Shaping a nanobody against a ribonuclease P protein

The target is the protein component of ribonuclease P from Betaproteobacteria, part of the enzyme that matures transfer RNA. The site combines a strand and the loop leaving it with neighbouring surface and the end of the C-terminal helix. All structures and binding effects here are computed, and none has been measured.

Target sequence: MRTVRLTKPAQFEAVLAGGRRTGSRCFLARALPNAGAGPRLGLIVGKKVAPRAVDRNRVRRLVRIVHRQLAVELDALDVVVQLRDSPRSRDNAALFKELQELLRGLLTSGGT

Starting nanobody, numbered sequentially rather than by an antibody scheme: QVQLVETGGGLVQAGGSLRLSCVASGGTSGIYTIGWFRQAPGKERDFVAGINLRVGTTYYQDSVKGRFTISRDNAKNTVYLQMNSLKPEDTAVYYCKAIYYDSSTRYVFAKVWGRGTLVTVSS

The predicted pose of the binder on its target:
């Protein structure tokens, strides 16, 4: 299943204002149903949290991979992932696992 | 627990209009969105239009913008698809889909489909 990027500010604002929220060490995520337009992903990866472009690109790549991996489970959701803390202390395997748990946490109420 | 029933399909000449209805029952207060999809013979089921019932935001596939309008009547738990300026390529089985909170399973984004209604547009 292919994913589509959120491109319009109003799409981001709707998800950020009304979406179901979950968090992890490095990330915040929100999800809002989009009525079946397919899984869509928005990224907020700011220079304040990750000043180096290589770090921002690493995060973006990992989020896109995990979102695509879970696309069936996240179908018909607009998901925004925001980097909230530096990723430099975590390797790719740790970030990948963190992102999987973060995105799966959007799908069930009350935890594990 | 949410159930959907589509009505309003039929045969119509090109340039004509139809209004489809998606009637929801069972736990309807938990529904976040209703979307319309269509499937032509031999093709995948494609998104057509949708509505977020909590905020009122509407979504349209580019090929139907300006011709189709999605709307709702909350008192009747019904979402409508007004289809104007119909073309032969709009011929398909039309399905509605809901995304809802399922309190019994605690799935936050449960999904359900209706059984479909056939729209045939003749040239």
């Amino acid at each position: 299943m292919r994913t589509v990027r959120l491109t319009k500010p109003a799409q981001f604002e709707a998800v950020l204002a009304g979406g179901r929220r979950t968090g992890s060490r490095c990330f915040l995520a929100r999800a809002l149903p989009n009525a079946g337009a397919g899984p869509r992903l928005g990224l907020i990866v700011g220079k304040k949290v990750a000043p180096r472009a290589v770090d921002r690109n690493r995060v973006r790549r990992l989020v896109r991979i995990v979102h695509r991996q879970l696309a069936v489970e996240l179908d018909a959701l607009d998901v925004v992932v925001q980097l909230r803390d530096s990723p430099r202390s975590r390797d790719n395997a740790a970030l990948f696992k963190e992102l999987q748990e973060l995105l799966r946490g959007l799908l069930t109420s009350g935890g594990t | 627990q949410v159930q959907l029933v589509e009505t309003g399909g039929g045969l119509v000449q090109a340039g004509g209009s139809l209004r489809l209805s998606c009637v929801a029952s069972g736990g309807t207060s938990g529904i976040y969105t209703i979307g319309w999809f269509r499937q032509a013979p031999g093709k995948e089921r494609d998104f057509v239009a949708g509505i977020n019932l909590r905020v009122g935001t509407t979504y349209y596939q580019d090929s139907v913008k300006g011709r189709f309008t999605i709307s709702r009547d909350n008192a009747k738990n019904t979402v409508y698809l007004q289809m104007n300026s119909l073309k032969p390529e709009d011929t398909a089985v039309y399905y509605c889909k809901a995304i809802y909170y399922d309190s019994s399973t605690r799935y936050v984004f449960a999904k359900v489909w209706g059984r479909g209604t056939l729209v045939t547009v003749s040239s």

At the outset, the binder's CDR1, CDR2 and framework meet the target loop from Pro33 to Gly36, while CDR3 reaches target Arg20, Leu77 and Leu107 through Ser109. All mutations are in the binder.

The first trial is F109Y, in CDR3, where the phenylalanine lies against target Arg20, Ala31, Pro33 and Leu77. The variant is predicted to engage the target more strongly than the starting design does, and becomes the running best. The tyrosine keeps target Pro33 and Leu77 and trades the others for Leu107. Binder Asn52 gains a hydrogen bond to the target's Pro33 backbone and binder Val55 reaches target Leu32, so the benefit may lie partly in how CDR2 settles.

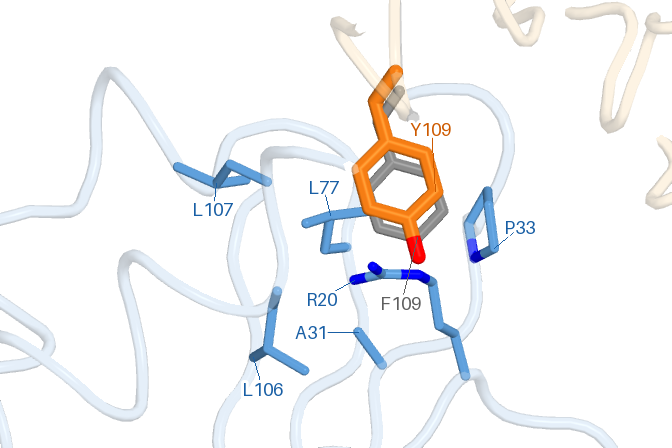
F109Y beside target Arg20, Ala31, Pro33, Leu77 and Leu107, with the old side chain gray, the new one orange and target residues blue. In every panel, a dashed line is a polar contact in that particular model; the discussion ignores those that don't recur across predictions.

Trial 2 is Y32F+T105S. In CDR1, Tyr32 rests on target Pro33; in CDR3, Thr105 has no lasting contact. The pair makes for a better predicted binder and is carried forward. Phe32 stays on the proline, a nonpolar contact needing no hydroxyl, and Ser105 only grazes target Ser109. These contacts do not explain the gain.

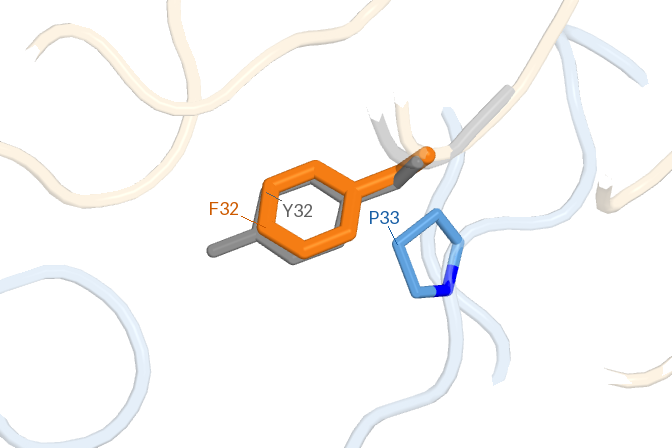
Y32F with target Pro33.

Trial 3, G50W+Y107Q, changes a CDR2 glycine that skims target Ala35 and a CDR3 tyrosine lying on target Thr108. Predicted binding suffers badly, and no reliable pose emerges. Tryptophan may crowd the target loop, but losing the tyrosine could also matter.

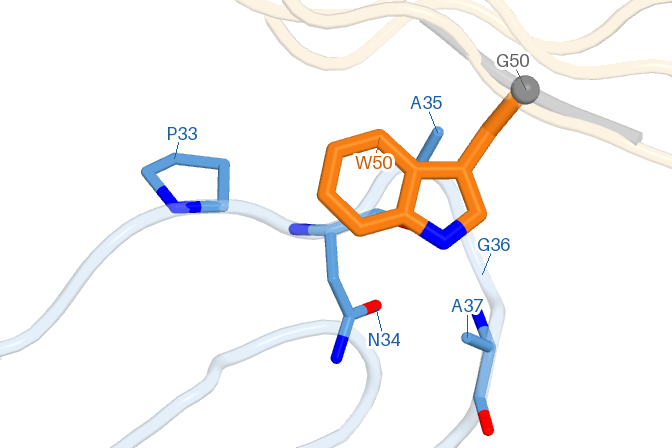
G50W laid onto the earlier pose, beside target Pro33 through Ala37.

Trial 4 is R106M+Y109S. Binder Arg106 makes a backbone-to-backbone hydrogen bond with target Ser109, and binder Tyr109 covers target Pro33, Leu77 and Leu107. Judged against the running best, the variant's modelled hold is firmer, and both mutations are kept. The pose shifts: the new serine has no steady contact, while Met106 settles against target Arg20, Pro33 and Leu77 and pairs its backbone with that of target Leu106. Binder Tyr101 joins it on Pro33 and Leu77, and binder Ser104 bonds to target Arg20, while binder Tyr107 and Val108 give up contacts. Flexible, nonpolar methionine plausibly suits the patch the ring vacates, though neither mutation is tested alone.

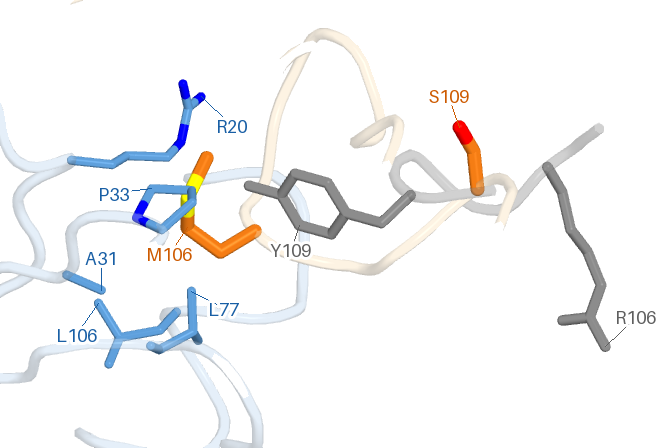
R106M+Y109S, with the old binder laid onto the new pose, near target Arg20, Ala31, Pro33, Leu77 and Leu106.

Trial 5 is I99Y, at a CDR3 residue that brushes target Ala35 and Ala76. Adding it should make binding much weaker, and the variant cannot be placed with confidence. The space by these alanines probably takes a compact aliphatic side chain more readily than a ring.

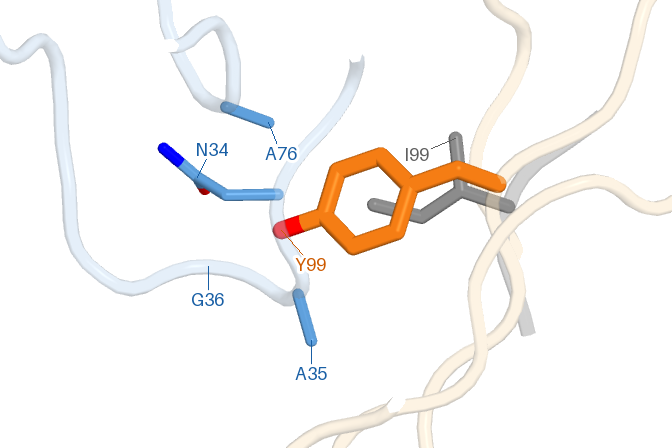
I99Y near target Asn34, Ala35, Gly36 and Ala76.

Trial 6 is T33E+Y101V. Binder Thr33 sits against target Pro33 and Ala35, and binder Tyr101 against target Pro33 and Leu77. The variant is predicted to engage the target far less strongly than the running best does, with no dependable pose. A charge against a nonpolar surface and the loss of a broad ring are both plausible costs.

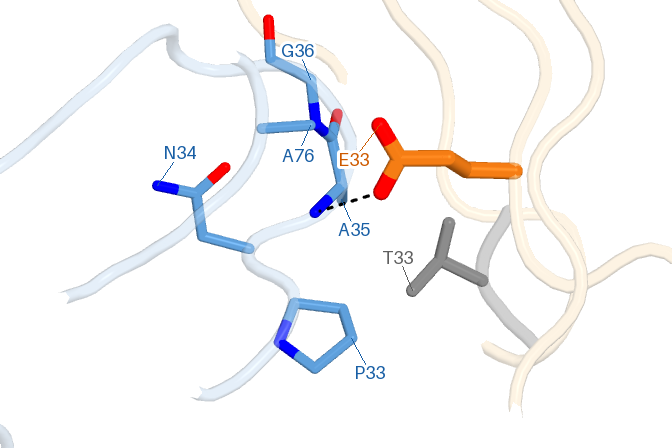
T33E near target Pro33 through Gly36 and Ala76.

Trial 7 is Y59F+S105G. In CDR2, Tyr59 now hydrogen-bonds to the target's Pro33 backbone and leans on target Asn34. Binder Ser105 bonds to the target's Leu107 backbone and contacts Leu107 and Thr108. The pair makes for a much worse binder in the model. Phe59 touches target Leu32 and Asn34, but both hydrogen bonds go, Gly105 has no steady partner, and binder Phe32, Val55 and Tyr101 lose contacts. Removing both hydroxyls may loosen both sides of the interface.

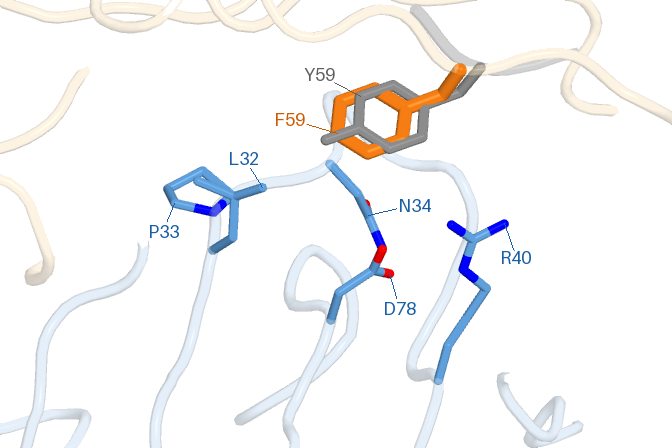
Y59F among target Leu32, Pro33, Asn34, Arg40 and Asp78.

Trial 8, G35R+Y59W, replaces binder Gly35, just touching target Ala35, along with Tyr59 and its bond to the target's Pro33 backbone. Computed binding suffers heavily, and the pose is uncertain. Both replacements add bulk beside the target loop, and either could obstruct it.

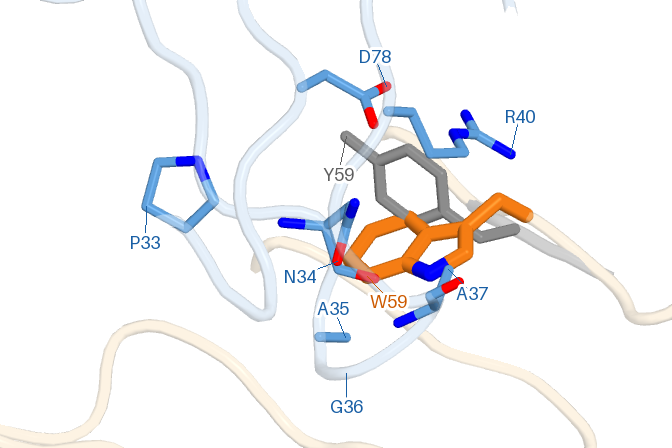
Y59W laid onto the earlier pose, near target Pro33 through Ala37, Arg40 and Asp78.

Trial 9 is Y59L+S104D. Besides Tyr59 at target Pro33 and Asn34, it changes binder Ser104, which has a backbone hydrogen bond with target Arg20 and also bonds to target Ser109. The predicted hold is far looser than the running best's, with no trustworthy pose. Leucine cannot replace the tyrosine's bond, and aspartate cannot donate one as a serine hydroxyl can; either may contribute.

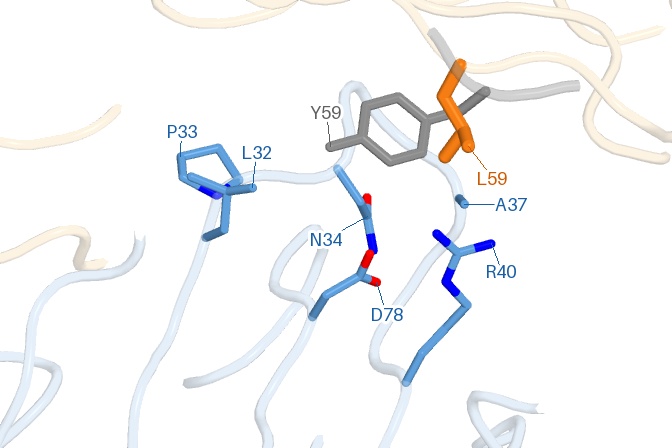
Y59L near target Leu32, Pro33, Asn34, Ala37, Arg40 and Asp78.

Trial 10, Y59H+S105V, again changes the binder residues bonded to the target backbone at Pro33 and Leu107. It should make binding much weaker, and it yields no settled pose. Histidine has a shorter reach than tyrosine and valine lacks a hydroxyl, but their effects cannot be separated.

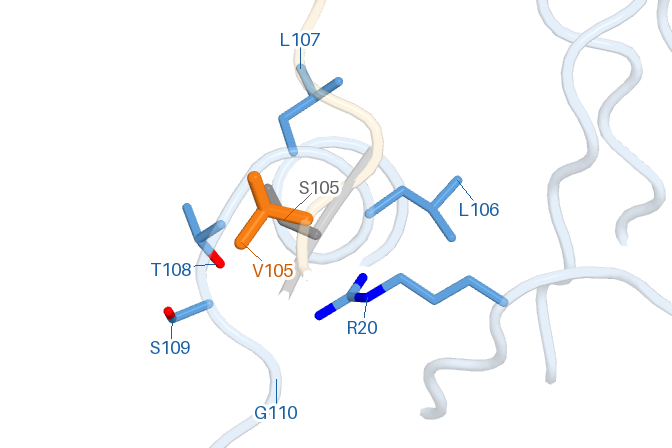
S105V near target Arg20 and Leu106 through Gly110.

Trial 11 is F32I+I99F. Binder Phe32 rests on target Pro33, and binder Ile99 lightly meets target Ala35 and Ala76. The variant is expected to engage the target much less strongly than the running best does. Ile32 keeps the proline and Phe99 presses on target Ala35, Gly36 and Ala76, but binder Tyr101 leaves target Leu77 and binder Ser104 loses its hydrogen bonds. In keeping with I99Y, a ring here may displace the rest of CDR3, although F32I could share the cost.

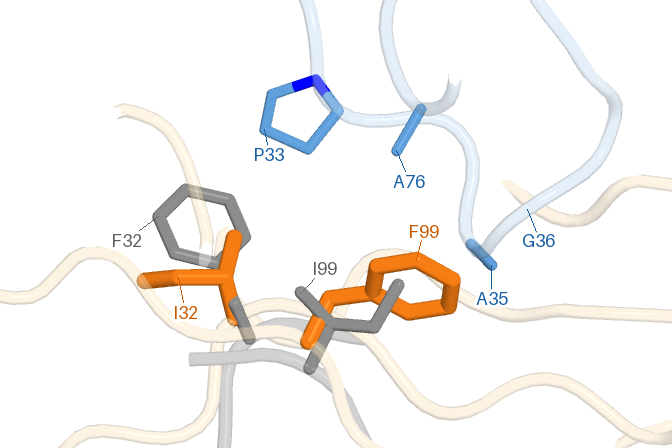
F32I+I99F with target Pro33, Ala35, Gly36 and Ala76.

Trial 12, F32Y+Y59T, alters the ring on target Pro33 and the tyrosine bonded to that proline's backbone. It makes for an essentially unchanged binder in the prediction, and the running best stays. Tyr32 keeps the proline contact, while Thr59 only skims target Asn34, Ala37 and Arg40. The Tyr59 hydrogen bond therefore seems dispensable, at least in this pairing.

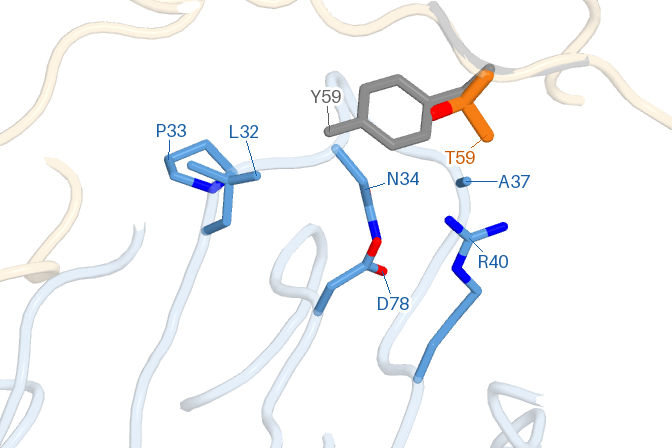
Y59T near target Leu32, Pro33, Asn34, Ala37, Arg40 and Asp78.

Trial 13 is Y59R alone, replacing the same tyrosine at target Pro33 and Asn34. Predicted binding suffers severely, and no convincing pose is found. Since threonine was tolerated, the lost bond is an unlikely full explanation; a long, positive side chain near target Arg40 may be the trouble.

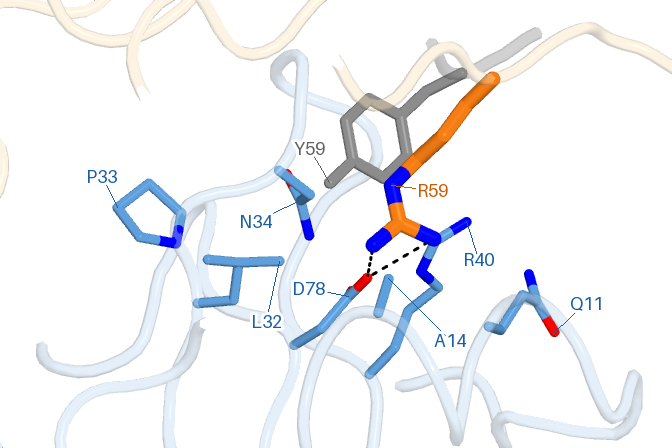
Y59R near target Leu32, Pro33, Asn34, Arg40 and Asp78.

Trial 14, Y59N+S104D, changes Tyr59 at target Pro33 and Asn34, and Ser104 at target Arg20 and Ser109. The modelled hold is far looser than the running best's, and the pose is unresolved. Both variants carrying S104D fare poorly, which casts suspicion on it, but both also change Tyr59.

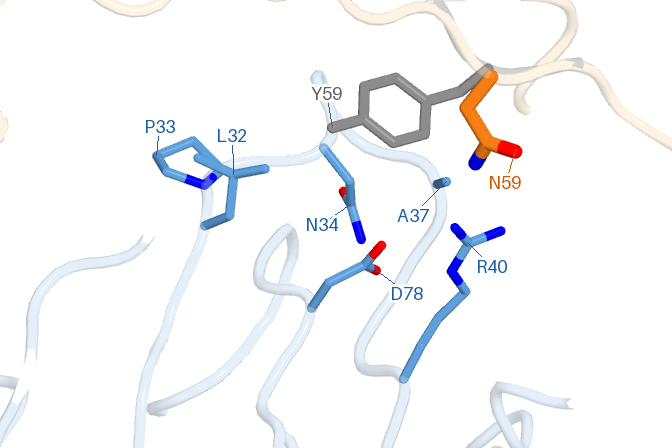
Y59N laid onto the earlier pose, near target Leu32, Pro33, Asn34, Ala37, Arg40 and Asp78.

Trial 15 is I34Y+Y107R. Binder Ile34 and Tyr107 make only glancing contact, with target Ala35 and Leu107 respectively. Adding the pair should make binding much weaker. Tyr34 remains marginal, yet Arg107 bonds to the target's Leu107 backbone and binder Lys111 forms a salt bridge with target Asp75. Meanwhile binder Phe32 and Val55 lose target Pro33 and Leu32, suggesting that new polar contacts do not make up for a disturbed fit on the strand.

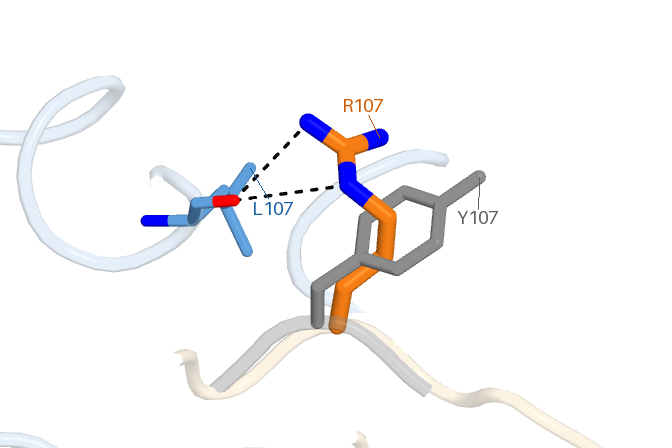
Y107R with target Leu107.

Trial 16 is G35N, at the binder glycine that grazes target Ala35. The variant is predicted to engage the target far less strongly than the running best does, and has no credible pose. Together with G35R, this suggests little room for a side chain here.

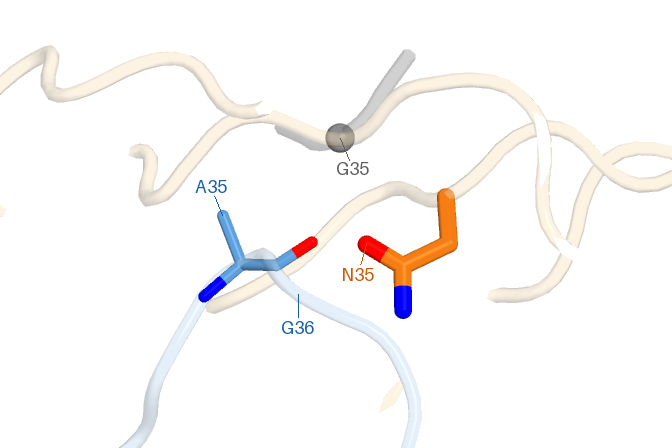
G35N beside target Ala35 and Gly36.

The best design overall comes from trial 4. It differs from the start by Y32F+T105S+R106M+F109S and is predicted to bind far better, with a confidently modelled interface.

Final sequence: QVQLVETGGGLVQAGGSLRLSCVASGGTSGIFTIGWFRQAPGKERDFVAGINLRVGTTYYQDSVKGRFTISRDNAKNTVYLQMNSLKPEDTAVYYCKAIYYDSSSMYVSAKVWGRGTLVTVSS

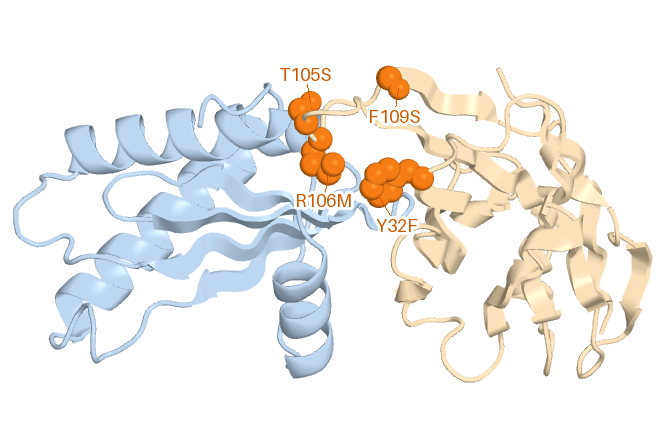
The final complex, with the target pale blue, the binder pale orange and side chains that differ from the start as orange spheres.

The predictions favor a binder built around target Pro33 and Leu77, with nonpolar cover from binder Met106, Tyr101 and an aromatic ring at position 32. Along the target's Leu32 to Ala37 stretch, they favor the close fit of binder Thr33, Phe37, Phe47 and Val55, with Asn52 and Tyr59 bonding to the backbone; threonine at 59 is tolerated alongside Tyr32. Near target Arg20 and the helix end, they favor small hydrogen-bonding serines at binder positions 104 and 105, though that evidence comes from paired mutations. The clearest things to avoid are tyrosine at binder position 99, arginine at 59 and asparagine in place of Gly35. More tentatively, the predictions disfavor added bulk or charge wherever the binder lies close against the target's Ala35 and Gly36.